Scientist: The target is a bacterial toxin: MPIYKFTAKAQQDLTRIIHYTVEMWGQVQATTYIDGLESRAESLAQTPKIAKPCPDIYTGLRCFPYENHLLYFMEAPHGITIVRVLHEGMNPALHLEDAQNYKSKG

The starting nanobody, numbered sequentially along its chain, is: QVKLEESGGGLVQAGGSLRLSCAASERTASRSPMAWFRQAPGAEREFVAVINVNGDRTYYADSVKGRFTISRDNAKVTVYLQMNNLKREDTAVYFCAVLAPGGYPDYARDVKYWGQGTQVTVSS

Predicted structure:
């Protein structure tokens, strides 16, 4: 069964989102938001090609929205690897250099 | 489905004060962070201030810090903006806002509900 994984950088992105959401909305909303984001990640692992390719950033990258964020991921033998979770107002080219490091562990 | 109605705008001399109010039509707004934005002629809407759901955390744009104070009364489902020491640069339409779930006040697109706006004009 295809699974999703997060890179270390994507985990840092999630930690920032959690801390912000707890501060502004409280713990219940933070749990709801993160559970929904992970549910979206699971759906993408099953059907990754519903996400649009982002080849202008680099080859193999796809992105898909969840609420106010975009999940940036690559297909992998296990399913998908999410490389960043960025606010949709952020410039992805400035924040996605680290996604190339995922491929180097061949 | 949530209506936001601003009041308290008007014409004021530089150095003066105004207090804006924003009443929400639905109690569900009391479970969301609320914010004020403003839009000067020819500019994009910009963040002014945000208050968290409990009212115990506030954040301000650098241009208004120390002069403006955001507060809320969740029993009345109302947010306020006390504006002191007003400057010409504060002239704008001020909008009340309810953030979308997980939204960031830095981004106008993260607002779920907007008010109609109230004009603040600071004369020299």
């Amino acid at each position: 069964m295809p699974i999703y994984k997060f890179t270390a950088k994507a985990q840092q992105d999630l930690t920032r989102i959690i801390h912000y959401t707890v501060e502004m909305w409280g713990q219940v909303q933070a749990t709801t938001y993160i559970d929904g984001l992970e549910s979206r990640a699971e759906s993408l692992a099953q059907t990754p090609k519903i996400a649009k390719p982002c080849p202008d950033i680099y080859t193999g990258l796809r992105c898909f929205p969840y609420e106010n964020h975009l999940l940036y991921f690559m297909e992998a033998p296990h399913g998908i690897t999410i490389v960043r979770v960025l606010h949709e107002g952020m410039n992805p080219a400035l924040h996605l250099e680290d996604a190339q490091n995922y491929k180097s562990k061949g | 489905q949530v209506k936001l109605e601003e009041s308290g705008g008007g014409l004021v001399q530089a150095g003066g004060s105004l207090r804006l109010s924003c009443a929400a039509s639905e109690r569900t707004a009391s479970r969301s962070p609320m914010a004020w934005f403003r839009q000067a002629p020819g500019a994009e809407r910009e963040f002014v201030a945000v208050i968290n759901v409990n009212g115990d955390r506030t954040y301000y744009a650098d241009s208004v810090k120390g002069r403006f104070t955001i507060s809320r009364d969740n029993a009345k489902v109302t947010v306020y903006l006390q504006m002191n020491n007003l400057k010409r640069e504060d002239t704008a339409v001020y909008f009340c806002a309810v953030l979308a779930p997980g939204g960031y006040p830095d981004y106008a697109r993260d607002v779920k509900y907007w008010g109609q706006g109230t004009q603040v004009t600071v004369s020299s």

All structures and binding outcomes here are computed predictions, not measurements.

The first candidate carries G103L in the binder's CDR3, where the glycine's backbone hydrogen-bonds to target Y20. What happens?

Colleague: Predicted binding is much weaker, and the starting design remains the current lead. No reliable bound arrangement emerges. The loop may need glycine's small size or backbone freedom here.

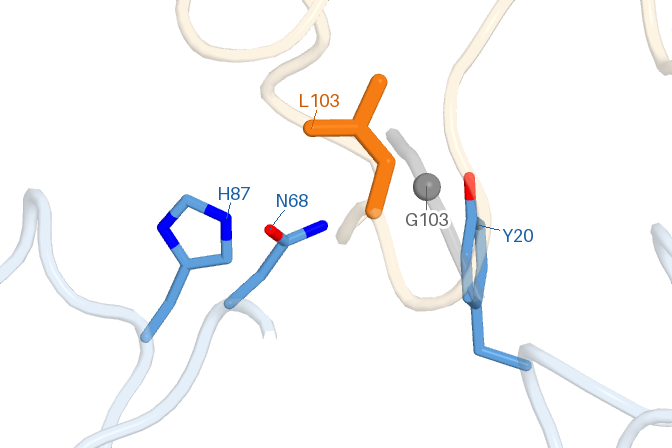
Binder G103L near target Y20, N68 and H87, with the old side chain gray, the new one orange and target residues blue. The close-ups each come from a single predicted structure, whose polar contacts are dashed; a bond that most other predictions lack is treated as absent in the text.

Scientist: What about N52R in CDR2? The asparagine hydrogen-bonds to the backbone of target E23 and rests against M24.

Colleague: It is expected to hurt badly, so it is dropped. The binder cannot be placed with confidence; perhaps the long, charged arginine is a poor substitute for a compact, neutral amide.

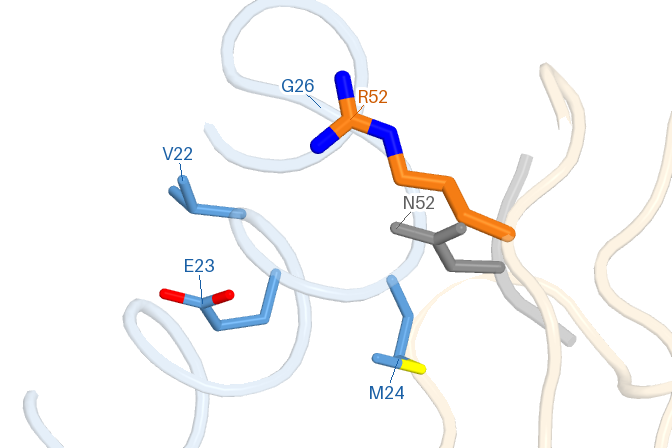
Binder N52R beside target V22, E23, M24 and G26.

Scientist: In CDR3, Y104 lies against target Y20, H69 and H87. How does Y104P fare?

Colleague: Predicted affinity is lower, and tyrosine stays. Proline only grazes target Y20 and H87, and binder D110 loses its packing against target N68, although binder P101 gains target Y33. Proline probably lacks reach and constrains the loop.

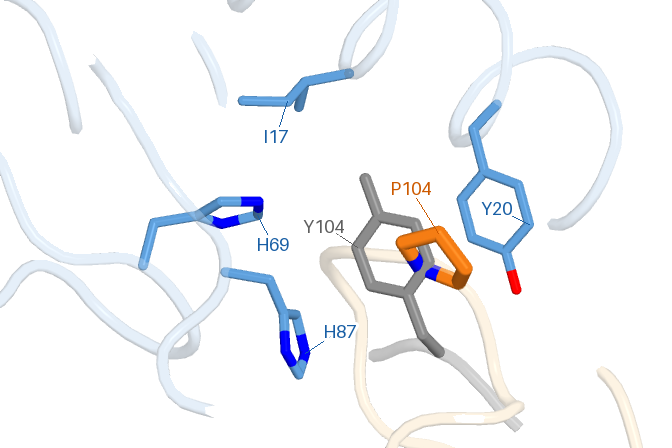
Binder Y104P with target Y20, H69 and H87.

Scientist: And P101I, in the same loop? That proline makes a backbone hydrogen bond to target N68.

Colleague: Predicted binding is much stronger, making this the current lead. Isoleucine nestles against target W25, Q29 and Y33, and its branched hydrocarbon likely suits the two aromatic rings. Binder R31 also gains a backbone hydrogen bond to target Q29, while binder D110 comes near the like-charged target E88.

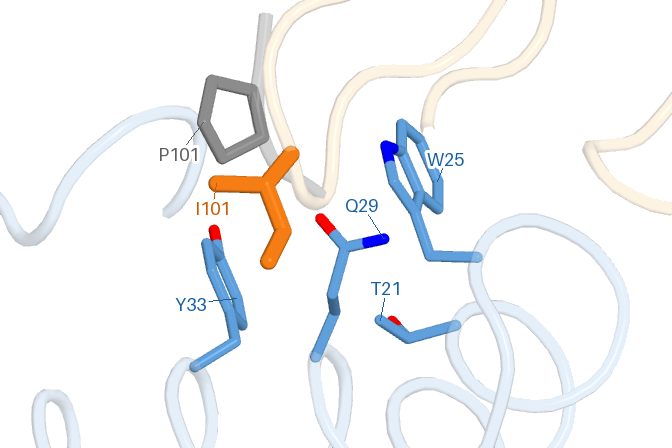
Binder P101I among target T21, W25, Q29 and Y33.

Scientist: Next come V53D, Y104W and Y107F together. V53 touches target M24 and W25, with a backbone-to-backbone hydrogen bond to M24. Binder Y104 contacts target Y20, H69 and H87, hydrogen-bonding to H69, and binder Y107 meets target H87 and G89.

Colleague: The set is predicted to be strongly deleterious and is discarded. There is no trustworthy pose to inspect. A charge beside nonpolar target M24 and W25 could be costly, but either ring change might contribute.

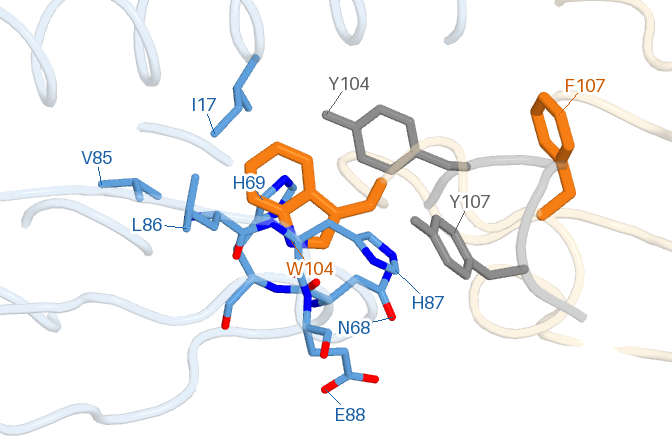
Binder Y104W and Y107F, laid onto the earlier design's pose, near target H69, H87 and E88.

Scientist: What does V53L do alone, at that contact with target M24 and W25?

Colleague: It is predicted to be neutral, so valine stays. Leucine keeps the backbone bond and lies against target W25 and G26, apparently trading one modest contact for another.

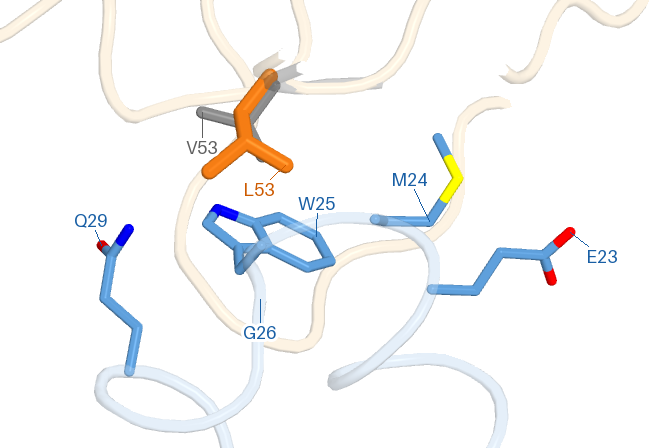
Binder V53L beside target M24, W25 and G26.

Scientist: Suppose N52R is made in the current lead, where asparagine still engages target M24 and the E23 backbone?

Colleague: Predicted affinity is far lower, and asparagine is retained. Arginine makes the same contacts in this model, so they do not explain the loss.

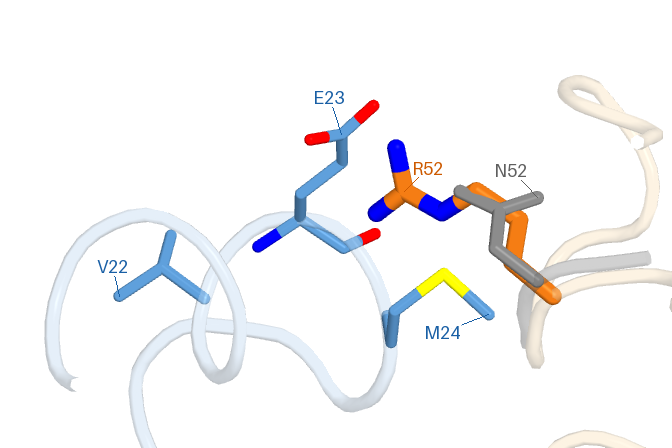
Binder N52R with target V22, E23 and M24.

Scientist: How about I101V, Y107L and R109N? The isoleucine contacts target W25, Q29 and Y33, the tyrosine target H87 and G89, and the arginine just brushes target E88 and G89.

Colleague: Together they are expected to hurt, and none is kept. Valine loses target Q29, though its backbone bonds to N68; leucine holds only target H87; asparagine makes no lasting contact. Binder Y104 also lets go of target H69. The smaller side chains may cover the surface less well.

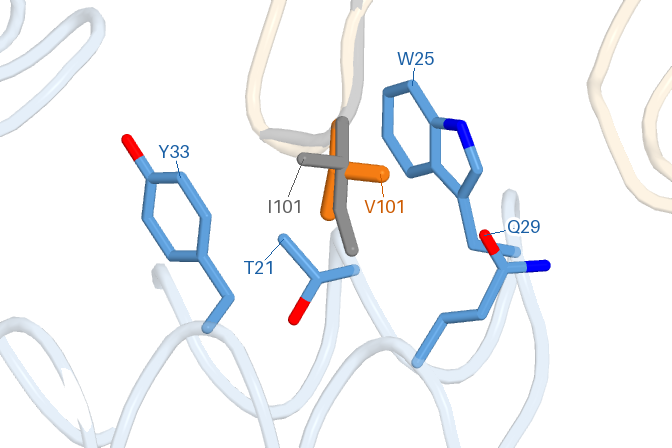
Binder I101V among target T21, W25, Q29 and Y33.

Scientist: Another candidate combines P33A in CDR1 with V53Y and P105Y. Binder P33 and V53 both sit against target M24 and W25, while binder P105 skims target Y20.

Colleague: This is predicted to be beneficial and becomes the current lead. Alanine preserves the proline's contacts, binder Y53 adds target G26, and binder Y105 lies against target Y20 with a backbone hydrogen bond to it. Binder L99 loses target W25, and binder Y104 loses target H69. The added aromatic surface plausibly outweighs those losses, though no single replacement can take the credit.

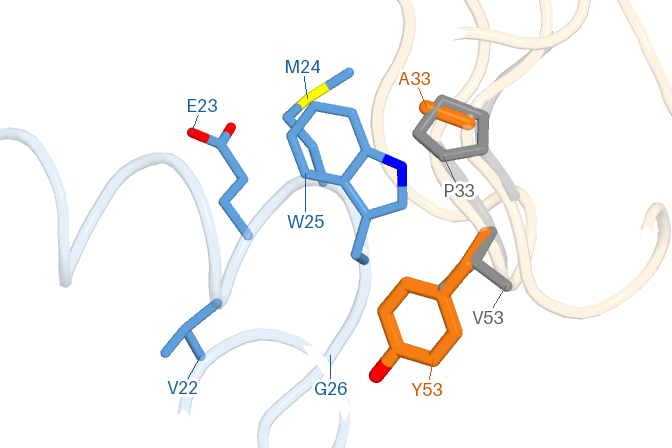
Binder V53Y and P33A near target M24, W25 and G26.

Scientist: What of A100F, Y104F and Y105F? A100 lightly touches target W25 and N68, binder Y104 now rests on target H87 and M90, and binder Y105 on target Y20.

Colleague: Predicted binding is weaker, so the current lead stands. Binder F100 remains peripheral, F105 keeps its contacts, and F104 adds target A99. Binder L99 regains target W25, while binder Y59 stops packing against target E23. These shifts offer no clear explanation.

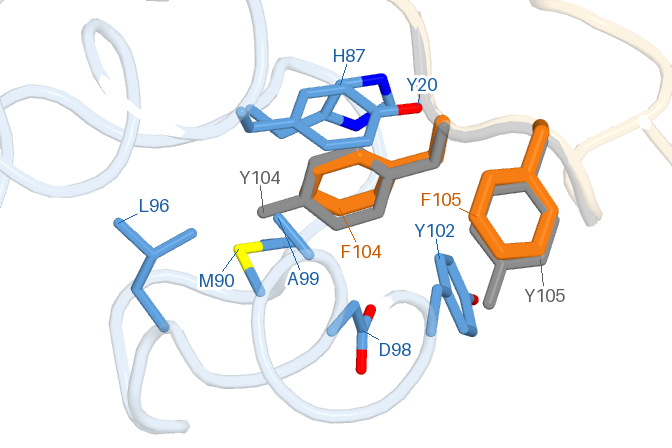
Binder Y104F and Y105F near target Y20, H87, M90 and A99, with the old binder laid onto the new pose.

Scientist: Then Y53V, A100S and I101P? The tyrosine spans target M24 to G26, the alanine grazes target W25 and N68, and the isoleucine meets target W25, Q29 and Y33.

Colleague: The combination is predicted to be deleterious and is set aside. Valine gives up target G26, proline gives up target Q29 and Y33, and serine adds nothing. Lost packing is the likely cause, consistent with the earlier single replacement at binder position 101.

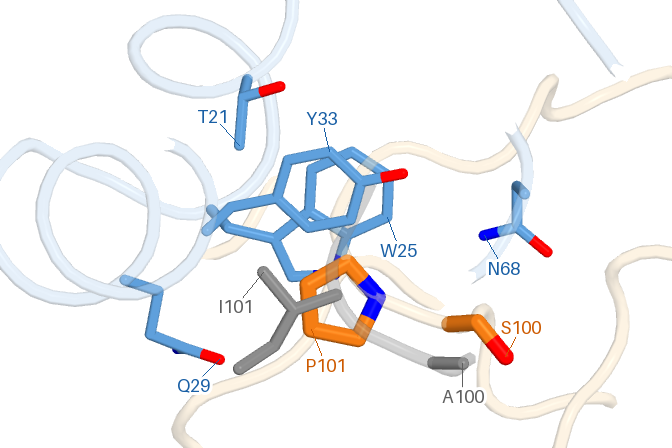
Binder I101P and A100S with target W25, Q29, Y33 and N68.

Scientist: Now take S32Y, R57K and Y104R. The serine brushes target W25, the arginine forms a salt bridge with target E23, and the tyrosine contacts target H87 and M90.

Colleague: Predicted affinity is higher, and all three enter the current lead. Binder Y32 settles against target W25, to which binder L99 gains a backbone hydrogen bond. Lysine touches target E23 without the salt bridge, and binder R104 keeps target H87. Better enclosure of the tryptophan may be responsible, but the effects cannot be separated.

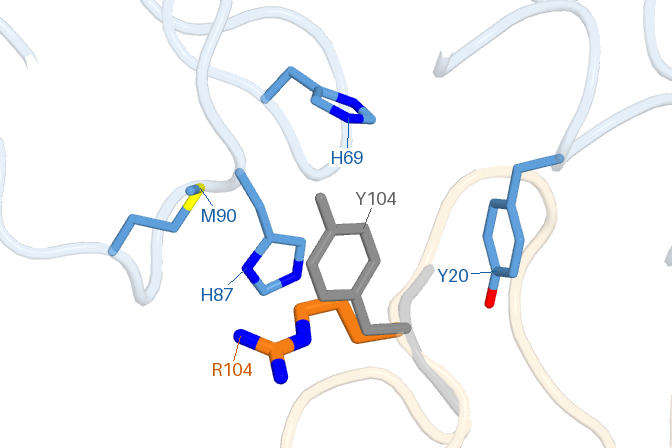
Binder Y104R near target Y20, H69, H87 and M90.

Scientist: What happens with G103E, where the backbone still bonds to target Y20?

Colleague: It is expected to hurt, so glycine stays. That bond survives, but binder Y107 loses target H87, and binder D110 loses both its hydrogen bond to target H87 and its packing with N68. A side chain here seems to disturb the rest of CDR3.

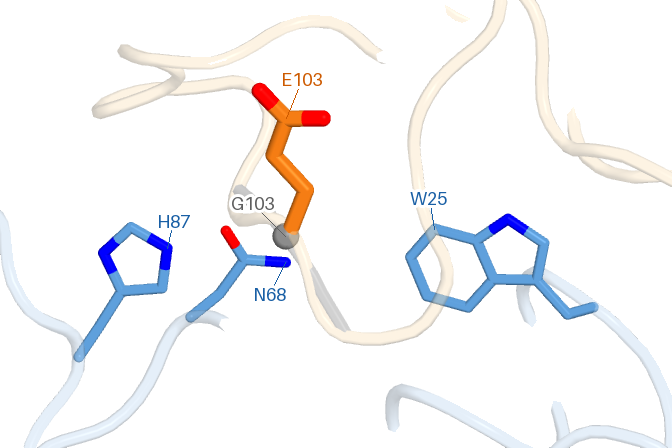
Binder G103E with target W25, N68 and H87.

Scientist: And Y53R, Y59F and G102W? Y53 covers target M24 to G26, binder Y59 hydrogen-bonds to target E23, and binder G102 sits just within reach of target Y20, T21, W25, Y33, N68 and H69.

Colleague: Predicted binding is far weaker, leaving the current lead unchanged. The complex has no dependable geometry. Tryptophan may not fit the glycine's enclosed space, although the other replacements could matter too.

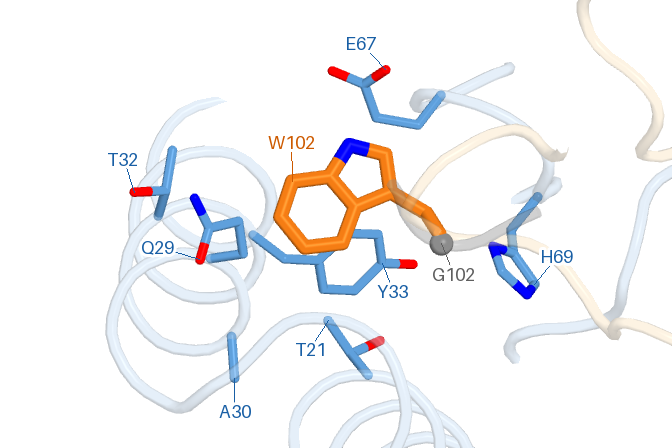
Binder G102W among target T21, Q29, Y33, E67 and H69.

Scientist: How does Y59L do by itself, given the tyrosine's hydrogen bond to target E23?

Colleague: Predicted affinity is about the same, and tyrosine is retained. Leucine has no persistent target contact, suggesting that the bond contributes little.

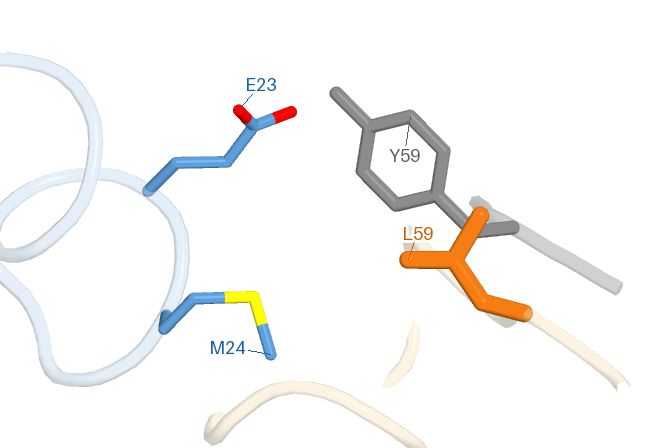
Binder Y59L near target E23 and M24.

Scientist: Consider Y32E, Y59D and G102V. The tyrosines contact target W25 and E23 respectively, and the glycine lightly touches its surroundings, including target T21, Y33 and H69.

Colleague: They are expected to hurt severely and are not kept. Glutamate only skims target W25 and Q29, and aspartate disengages. Valine presses against target T21, Y33 and H69, while binder V50, L99 and D110 each lose a contact. Crowding by valine and loss of aromatic packing are both plausible causes.

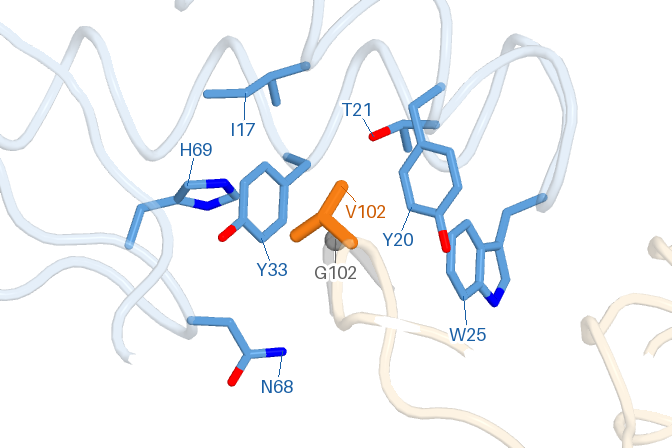
Binder G102V among target Y20, T21, Y33 and H69.

Scientist: What about T28S, Y53V and D110Y? T28 has no stable target contact, and Y53 spans target M24 to G26. Binder D110 touches target N68 and hydrogen-bonds to H87, near the negative E88.

Colleague: Predicted affinity is lower, so the current lead holds. Serine stays uninvolved, and the new tyrosine meets target N68 and H87 and bonds to the E88 backbone. Valine loses target G26, however, and binder Y107 loses target H87. Those losses may outweigh any relief of charge repulsion.

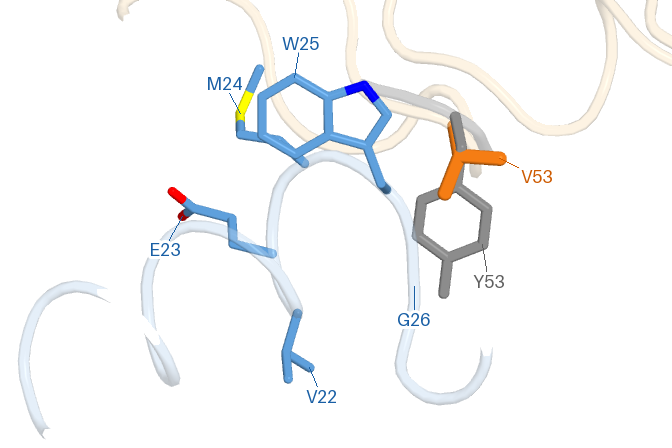
Binder Y53V beside target M24, W25 and G26.

Scientist: And R31Y, Y53Q and A100T? The arginine's backbone bonds to target Q29, the tyrosine lies along target M24 to G26, and the alanine grazes target W25 and N68.

Colleague: This candidate is predicted to be deleterious and is dropped. The bond to target Q29 persists and threonine bonds to target N68, but binder D110 loses its packing there. Glutamine keeps the backbone bond yet packs only against target W25, so reduced coverage may be the cost.

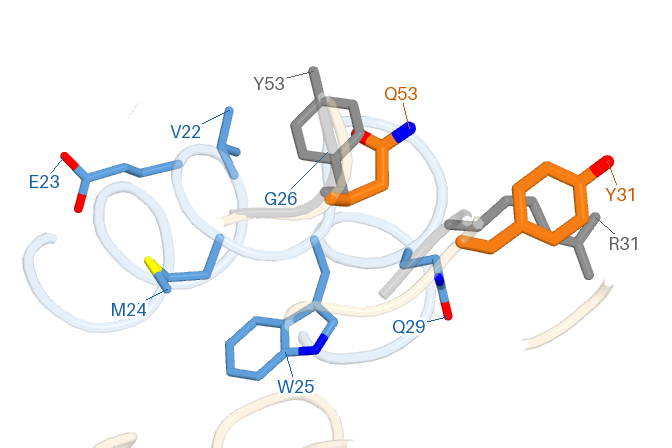
Binder Y53Q and R31Y near target M24, W25, G26 and Q29.

Scientist: What follows from R31K, K57A and G102R? The arginine bonds to target Q29, the lysine leans on target E23, and the glycine sits loosely by target T21, Y33 and H69.

Colleague: Predicted binding is much weaker, and none is adopted. Binder K31 loses the bond, while A57 still touches target E23. Binder R102 contacts target T21, Y33 and H69, bonds to the Q29 backbone and forms a salt bridge with E67. Yet binder L99, I101 and D110 each lose a contact, suggesting that its bulk displaces the loop.

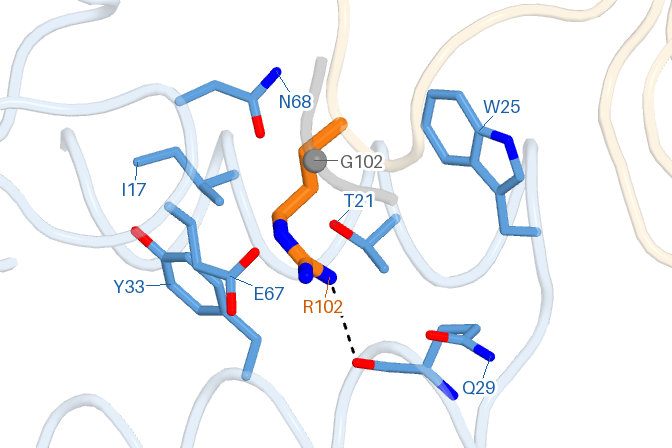
Binder G102R among target T21, Q29, Y33 and E67.

Scientist: Which design comes out best overall?

Colleague: The one carrying S32Y, P33A, V53Y, R57K, P101I, Y104R and P105Y, with predicted binding much stronger than at the start: QVKLEESGGGLVQAGGSLRLSCAASERTASRYAMAWFRQAPGAEREFVAVINYNGDKTYYADSVKGRFTISRDNAKVTVYLQMNNLKREDTAVYFCAVLAIGGRYDYARDVKYWGQGTQVTVSS

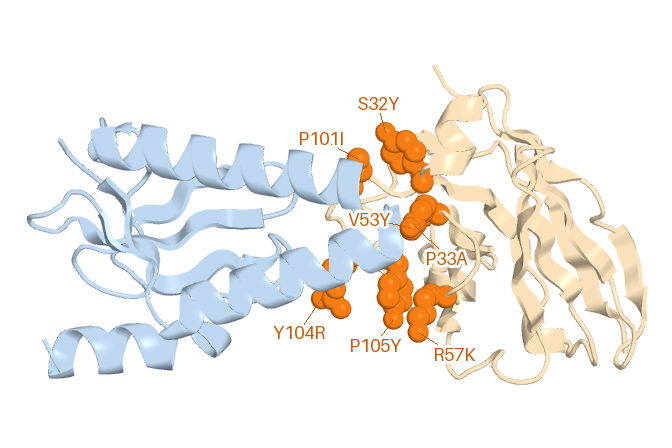
The final complex, with the target pale blue, the binder pale orange and side chains that differ from the start as orange spheres.

Scientist: So what does this target want from a binder?

Colleague: The predictions favor nonpolar and aromatic coverage of target M24, W25, Y33 and Y20. The clearest case is isoleucine at binder position 101. Tyrosines at binder positions 32, 53 and 105 also appear suitable, though each arrives with other replacements. Binder N52 and Y53 hydrogen-bond to the target's backbone, while binder R104, Y107 and D110 hold target H87. The salt bridge and hydrogen bond from binder positions 57 and 59 to target E23 appear dispensable.

On the binder, the predictions disfavor arginine at 52, proline at 101 or 104, and the combinations that put a charged or amide side chain at 53. They favor keeping glycine at 103 and probably at 102, where larger side chains can gain contacts of their own while their neighbors lose theirs.